# Fitting a minibinder to the RNA-binding domain of uS4

Greasy side chains need burying, while charged and polar ones need water or a partner. A binder has to reconcile both demands at this site on the S4 RNA-binding domain of small ribosomal subunit protein uS4 from Methanocorpusculum labreanum, where leucines and tyrosines lie among arginines, glutamates and histidines. Every structure and change in binding described here is computed rather than measured.

The target sequence: RRLQTIVYRKGLARSPKQARQLITHGHIAINGQRVSVPSYMVSIAEEAGIMYYATSSLGDEANGERQRIMNQR

The starting 72-residue minibinder: GYSPAEVAAILAELREIARRLEESDMPMFRFNARLYERLVSRVEREGERAISPERLARILEEARSLLAISEQ

Folding the sequences together gives this model.
Amino acid sequence: RRLQTIVYRKGLARSPKQARQLITHGHIAINGQRVSVPSYMVSIAEEAGIMYYATSSLGDEANGERQRIMNQR
Amino acid sequence: GYSPAEVAAILAELREIARRLEESDMPMFRFNARLYERLVSRVEREGERAISPERLARILEEARSLLAISEQ
């Protein structure tokens, strides 16, 4: 299944087009690693790890805090 | 480098971007708004210890991109 489709289905984007834009501009990560290819084939195991990504110095601290927030939900 | 006035302008724009992202129906855009506000507050307290001005400027560029996508 394509990352673009899953980002849309998980509610991270309102449309497949918005999902594509989020991915190509580096706002999506899988298990902490940024993925910028909308056609990336996501395994079932990887689907749980899809999240927003900050690409600068917010990365390490924000990713840790983001993970804690995501785990509480 | 960046002058103090340039850093202040970046922080002001990040706050405005955060305000606009908070208006989104999408929870993930509102989540990013809160991250940007926390960053701005941290920079106001700690200055360059929180983040270099160069990295702050990159975060502004990323925030502008996210806002533009959110408003499509």

The binder engages through a loop and its second and third helices. Each variant is built on the working design, the best so far, and compared with it. Substitutions are always in the binder.

## The loops and the second helix

Met26→Leu alters a loop residue that rests on the target's Ala13 and Arg14. Predicted affinity stands level with that of the working design. Leucine keeps both contacts, so methionine's sulfur seems dispensable.

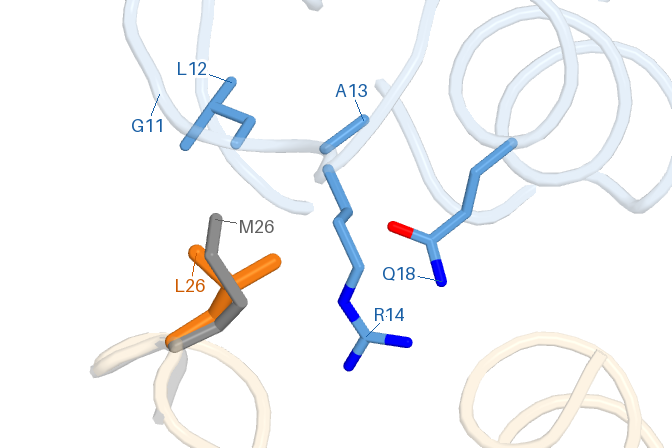
Met26→Leu beside the target's Ala13 and Arg14, with the old side chain gray, the new one orange and target residues blue. Each close-up shows one of several predicted models, with close polar atoms joined by dashes; the discussion ignores those that don't recur across predictions.

Leu39→Phe enlarges a second-helix residue that grazes the target's Leu58. The variant is predicted to perform on a par with the working design. The ring lies against the target's Leu58 and Glu61, but the added contact apparently earns little.

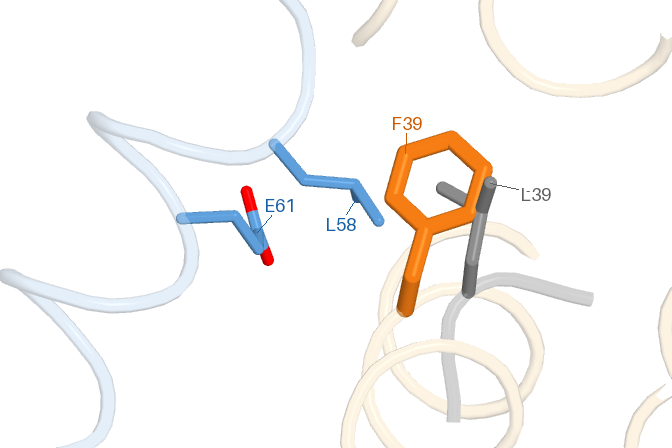
Leu39→Phe with the target's Leu58 and Glu61.

Ile51→Phe changes a loop position with no steady target contact. The binder is expected to bind about as well as before. Phenylalanine only brushes the target's Ser57 and Leu58, probably burying too little surface to matter.

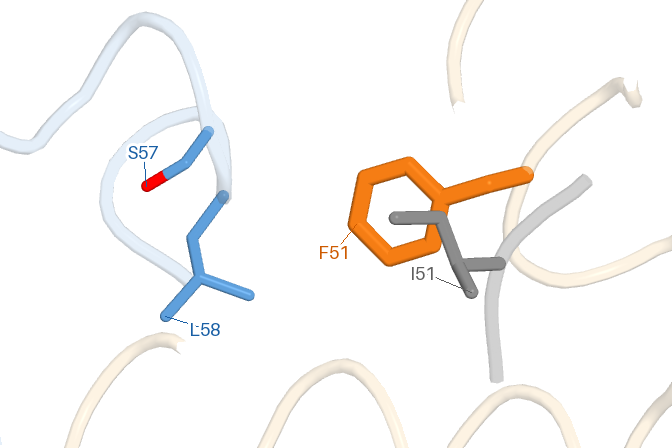
Ile51→Phe with the target's Ser57 and Leu58.

Leu35→Gln puts an amide in the second helix, where leucine just reaches the target's Ala62. Modelled binding resembles that of the working design. Glutamine settles against the target's Leu58, suggesting room for a polar group here.

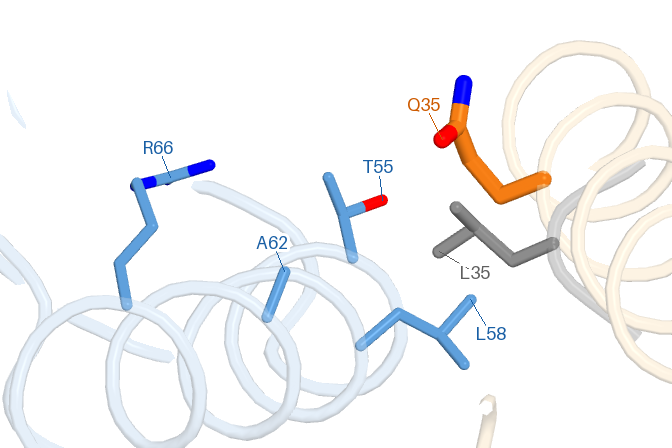
Leu35→Gln near the target's Leu58 and Ala62.

Ile51→Leu + Arg55→Glu changes the same loop residue and reverses a third-helix charge that lightly touches the target's Ser57. The prediction shows no real departure from the working design. Glu55 hydrogen-bonds to that serine, and Leu51 skims it. The pose shifts, bringing the binder's Phe31 and Leu35 onto the target's Glu65 and Ala62, respectively, without evident benefit.

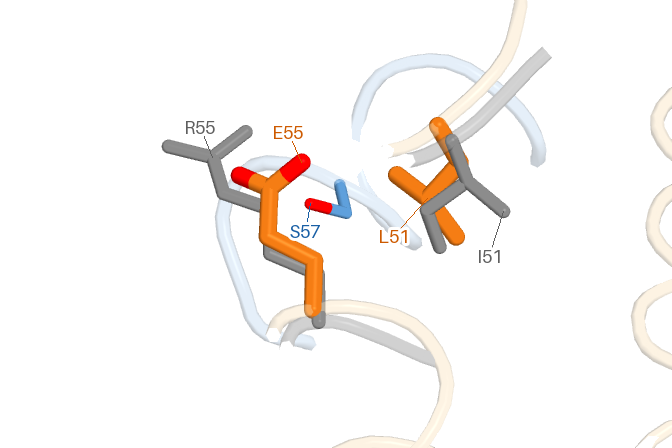
Ile51→Leu + Arg55→Glu around the target's Ser57.

Asn32→Gln lengthens a second-helix amide that scarcely meets the target's Tyr52. Computed affinity stays level. Glutamine packs against the target's Ala54 and hydrogen-bonds to its Thr55, while the binder's Ile59 leaves the target's Leu58. The gain and loss may cancel.

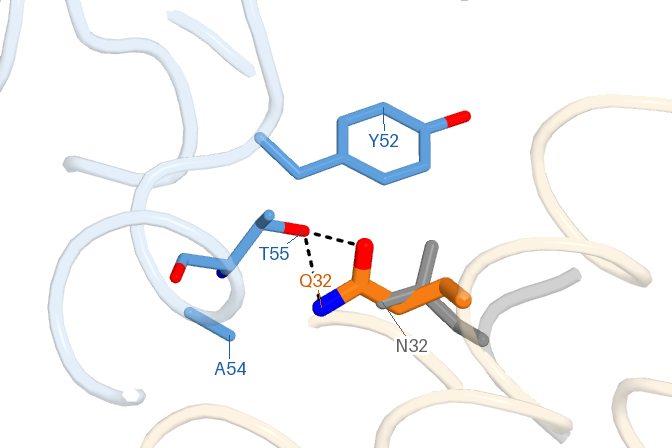
Asn32→Gln with the target's Tyr52, Ala54 and Thr55.

Ile51→Leu comes next on its own, replacing the loop isoleucine that has no lasting contact. Predicted performance matches the working design's. Leucine grazes the target's Ser57, and the binder's Tyr36 loses the target's Leu58. Position 51 looks indifferent among these hydrophobic residues.

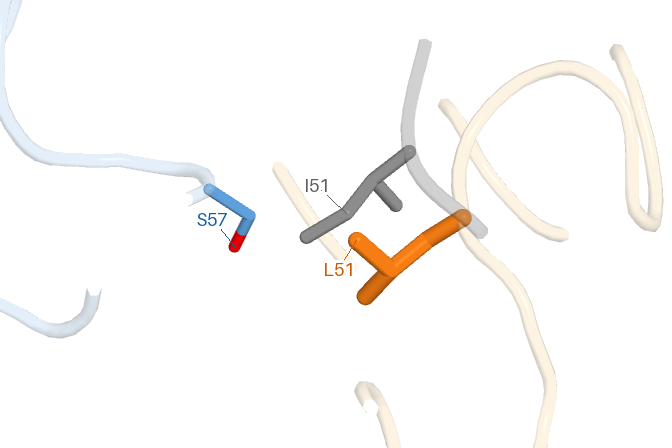
Ile51→Leu near the target's Ser57.

## The third helix and the neighboring contacts

Phe31→Leu + Ile69→Pro touches both helices. Phe31 only skims the target's Ile69, whereas the binder's own Ile69 lies against the target's Gln18, Gln21, Leu22 and His25 and makes a backbone hydrogen bond to Gln18. The binder is predicted to bind worse, and no reliable pose emerges. Proline is the likelier cause, since it disrupts helices and would disturb a broad contact, but neither substitution is tested alone.

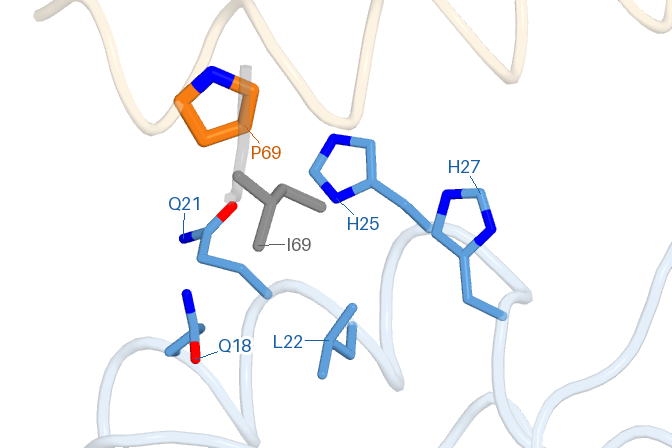
Ile69→Pro, laid onto the earlier design's pose, with the target's Gln18, Gln21, Leu22 and His25.

Ile59→Ala trims a third-helix residue resting on the target's Leu58. Modelled binding is much like the working design's. Alanine contacts the target's Thr55 instead, so the larger side chain seems unnecessary.

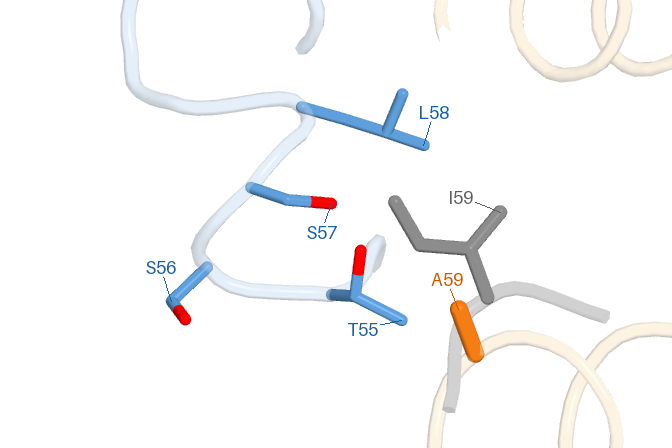
Ile59→Ala with the target's Thr55 and Leu58.

Met26→Ile introduces branching where the loop meets the target's Ala13 and Arg14. No clear change in affinity is predicted. Isoleucine keeps only the arginine contact, and the binder's Ile59 picks up the target's Ser57. The loop apparently accepts several hydrophobic shapes.

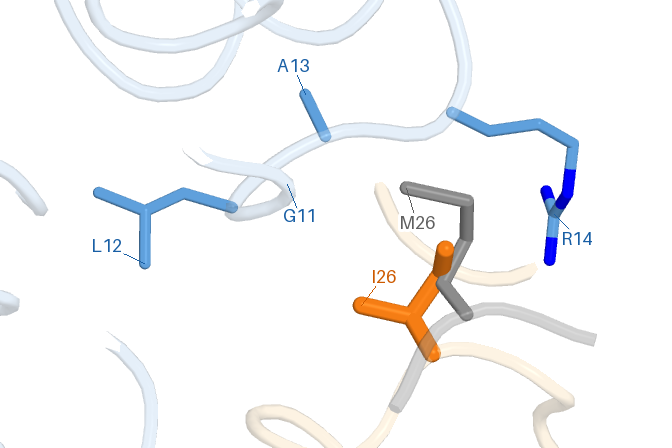
Met26→Ile beside the target's Ala13 and Arg14.

Phe31→Ala + Leu35→Val shrinks two residues that brush the target's Ile69 and Ala62, respectively. Computed affinity remains level. Neither replacement holds a steady contact, which suggests that the originals contribute little in this design.

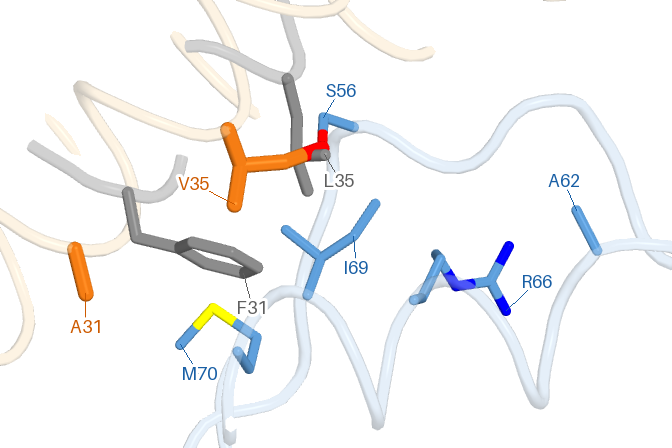
Phe31→Ala + Leu35→Val near the target's Ala62, Arg66 and Ile69.

Met28→Lys + Glu62→Ile replaces a second-helix methionine lying on the target's Leu12 and Tyr52, and a third-helix glutamate just touching its His27. This form is predicted to perform worse, with no dependable pose. Both changes make the binder more positive, which may suit an arginine-bearing site poorly, though their effects cannot be separated.

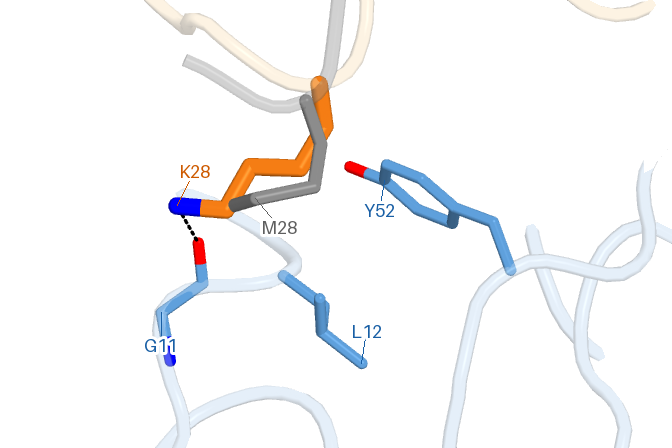
Met28→Lys with the target's Leu12 and Tyr52.

Leu66→Lys puts a charge where the third helix presses on the target's His27. The binder is expected to bind more weakly, and the model cannot place it confidently. Leucine probably fills a spot where lysine's charged tip would be costly to strip of water.

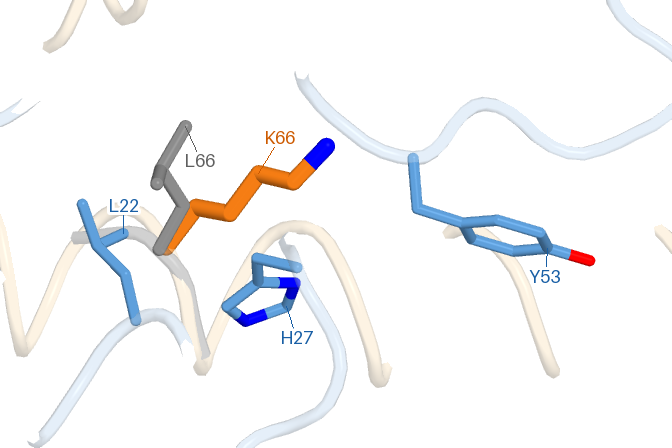
Leu66→Lys with the target's Leu22, His27 and Tyr53.

Phe31→Ile + Leu66→Ile swaps the light contact with the target's Ile69 and the firmer one with its His27. Predicted binding resembles the working design's. The pose shifts, with Ile31 meeting the target's Glu65 and Ile69, and Ile66 retaining the histidine. Keeping position 66 hydrophobic may be what counts.

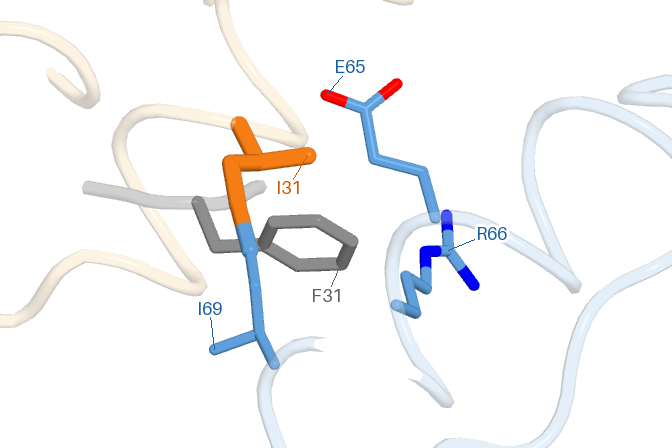
Phe31→Ile with the target's Glu65, Arg66 and Ile69.

Met26→Ile + Leu66→Asn changes the residue on the target's Ala13 and Arg14 along with the one on its His27. The prediction is a decline, with no trustworthy pose. Since Met26→Ile alone is tolerated, suspicion falls on asparagine, which is probably too short and polar to replace leucine.

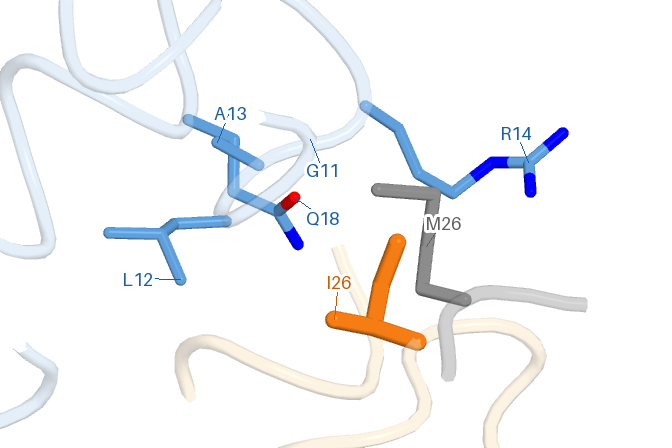
Met26→Ile near the target's Ala13 and Arg14.

## The start of the second helix

Met28→Glu places an acid at the position resting on the target's Leu12 and Tyr52. Predicted affinity rises above that of the working design, and this becomes the first substitution carried forward. Glutamate keeps both contacts, while the binder's Glu62 gains a salt bridge to the target's Arg34. Glutamate's carbon stem may stand in for methionine while its charge suits the nearby target Arg66, a reading consistent with the lysine variant.

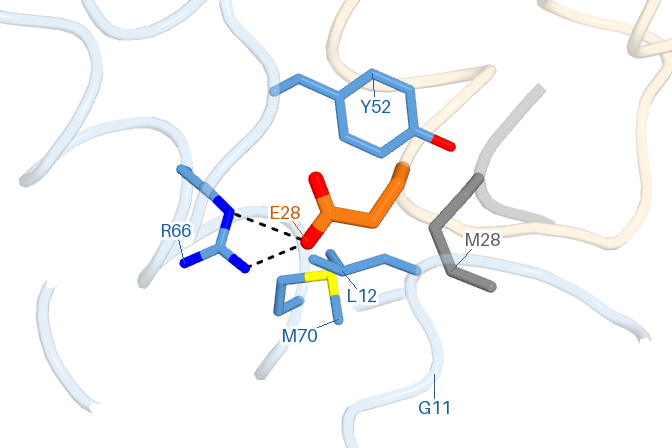
Met28→Glu with the target's Leu12, Tyr52 and Arg66.

Arg30→Met removes a second-helix charge that has no steady target contact. The variant is predicted to perform far worse than the new working design and has no reliable pose, so arginine stays. The contacts do not explain this large loss.

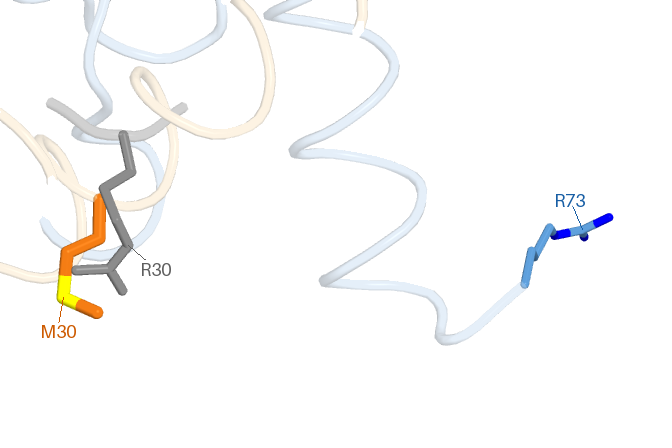
Arg30→Met with the target's Arg73.

Phe31→Tyr + Ser70→Ala adds a hydroxyl to a ring that now lies on the target's Thr55 and Ile69, and removes one from a serine grazing its Arg14 and Gln18. The binder is expected to bind better, and both substitutions join the working design. Tyr31 keeps the threonine contact, Ala70 brushes the glutamine, and the binder's Leu35 gains the target's Leu58. Tyrosine may suit this partly polar patch, and alanine may steady the third helix, but neither can take the credit alone.

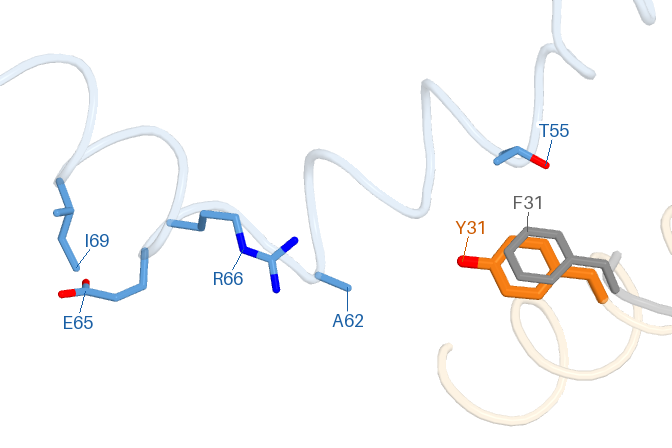
Phe31→Tyr with the target's Thr55, Ala62, Arg66 and Ile69.

Asn32→Gln returns in this altered setting, where asparagine already packs against the target's Tyr52 and hydrogen-bonds to its Thr55. Modelled binding far surpasses that of the working design, and the substitution is kept. Glutamine preserves both interactions. The binder's Leu35 gains the target's Ala54, while its Arg55 loses a salt bridge to the target's Glu61. The extra methylene may let the helix sit more comfortably, though the contacts hardly explain so large a gain. The same substitution makes no predicted difference in the starting design, so its value seems to depend on the intervening changes.

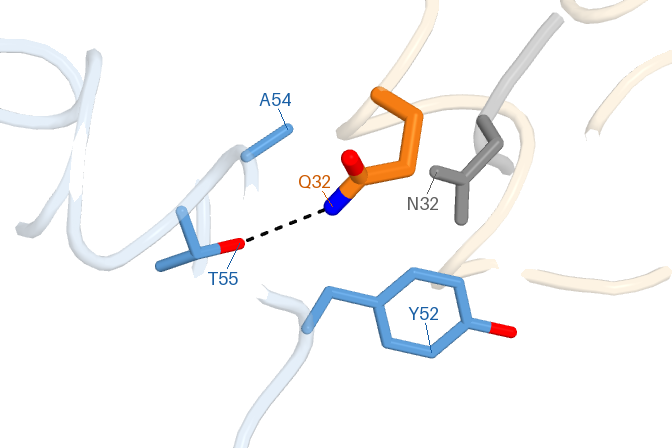
Asn32→Gln with the target's Tyr52, Ala54 and Thr55.

## The whole interface

The best design carries Met28→Glu + Phe31→Tyr + Asn32→Gln + Ser70→Ala. It is predicted to bind far better than the start, with a confidently modelled interface.

Its sequence: GYSPAEVAAILAELREIARRLEESDMPEFRYQARLYERLVSRVEREGERAISPERLARILEEARSLLAIAEQ

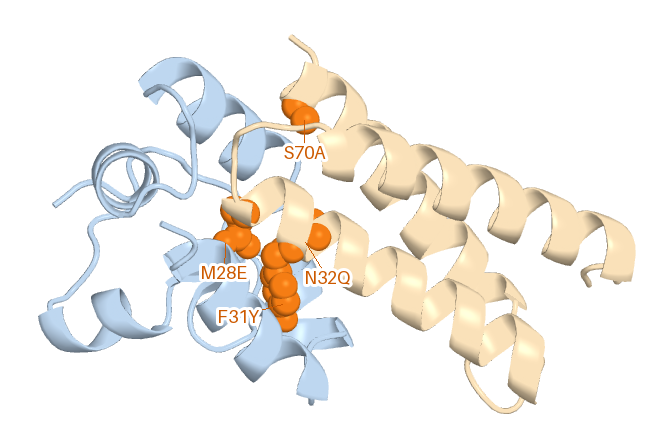
The final complex, with the target pale blue, the binder pale orange and side chains that differ from the start shown as orange spheres.

On the second helix, the predictions favor side chains that combine packing with a polar tip. In the final model, Glu28 lies on the target's Leu12 and Tyr52 and forms a salt bridge with its Arg66. Tyr31 contacts the target's Thr55, Ala62, Arg66 and Ile69, hydrogen-bonding to the Ala62 backbone. Gln32 spans the target's Tyr52 and Thr55.

On the third helix, they favor leucine or isoleucine at position 66, against the target's His27, and keeping the binder's Ile69 across the target's Gln18, Gln21, Leu22 and His25. The binder's Asp25 and Glu62 pair with the target's Arg14 and Arg34, while its Phe29 covers the target's Gln18 and Tyr52, though none of these three is tested alone. Binder positions 26, 35, 39, 51 and 59 tolerate the changes tried in the starting design.

The predictions argue against lysine or asparagine at binder position 66 and against trading Arg30 for methionine. Less certainly, because they come from paired substitutions, they also discourage proline at 69 and lysine at 28 together with loss of the acid at 62.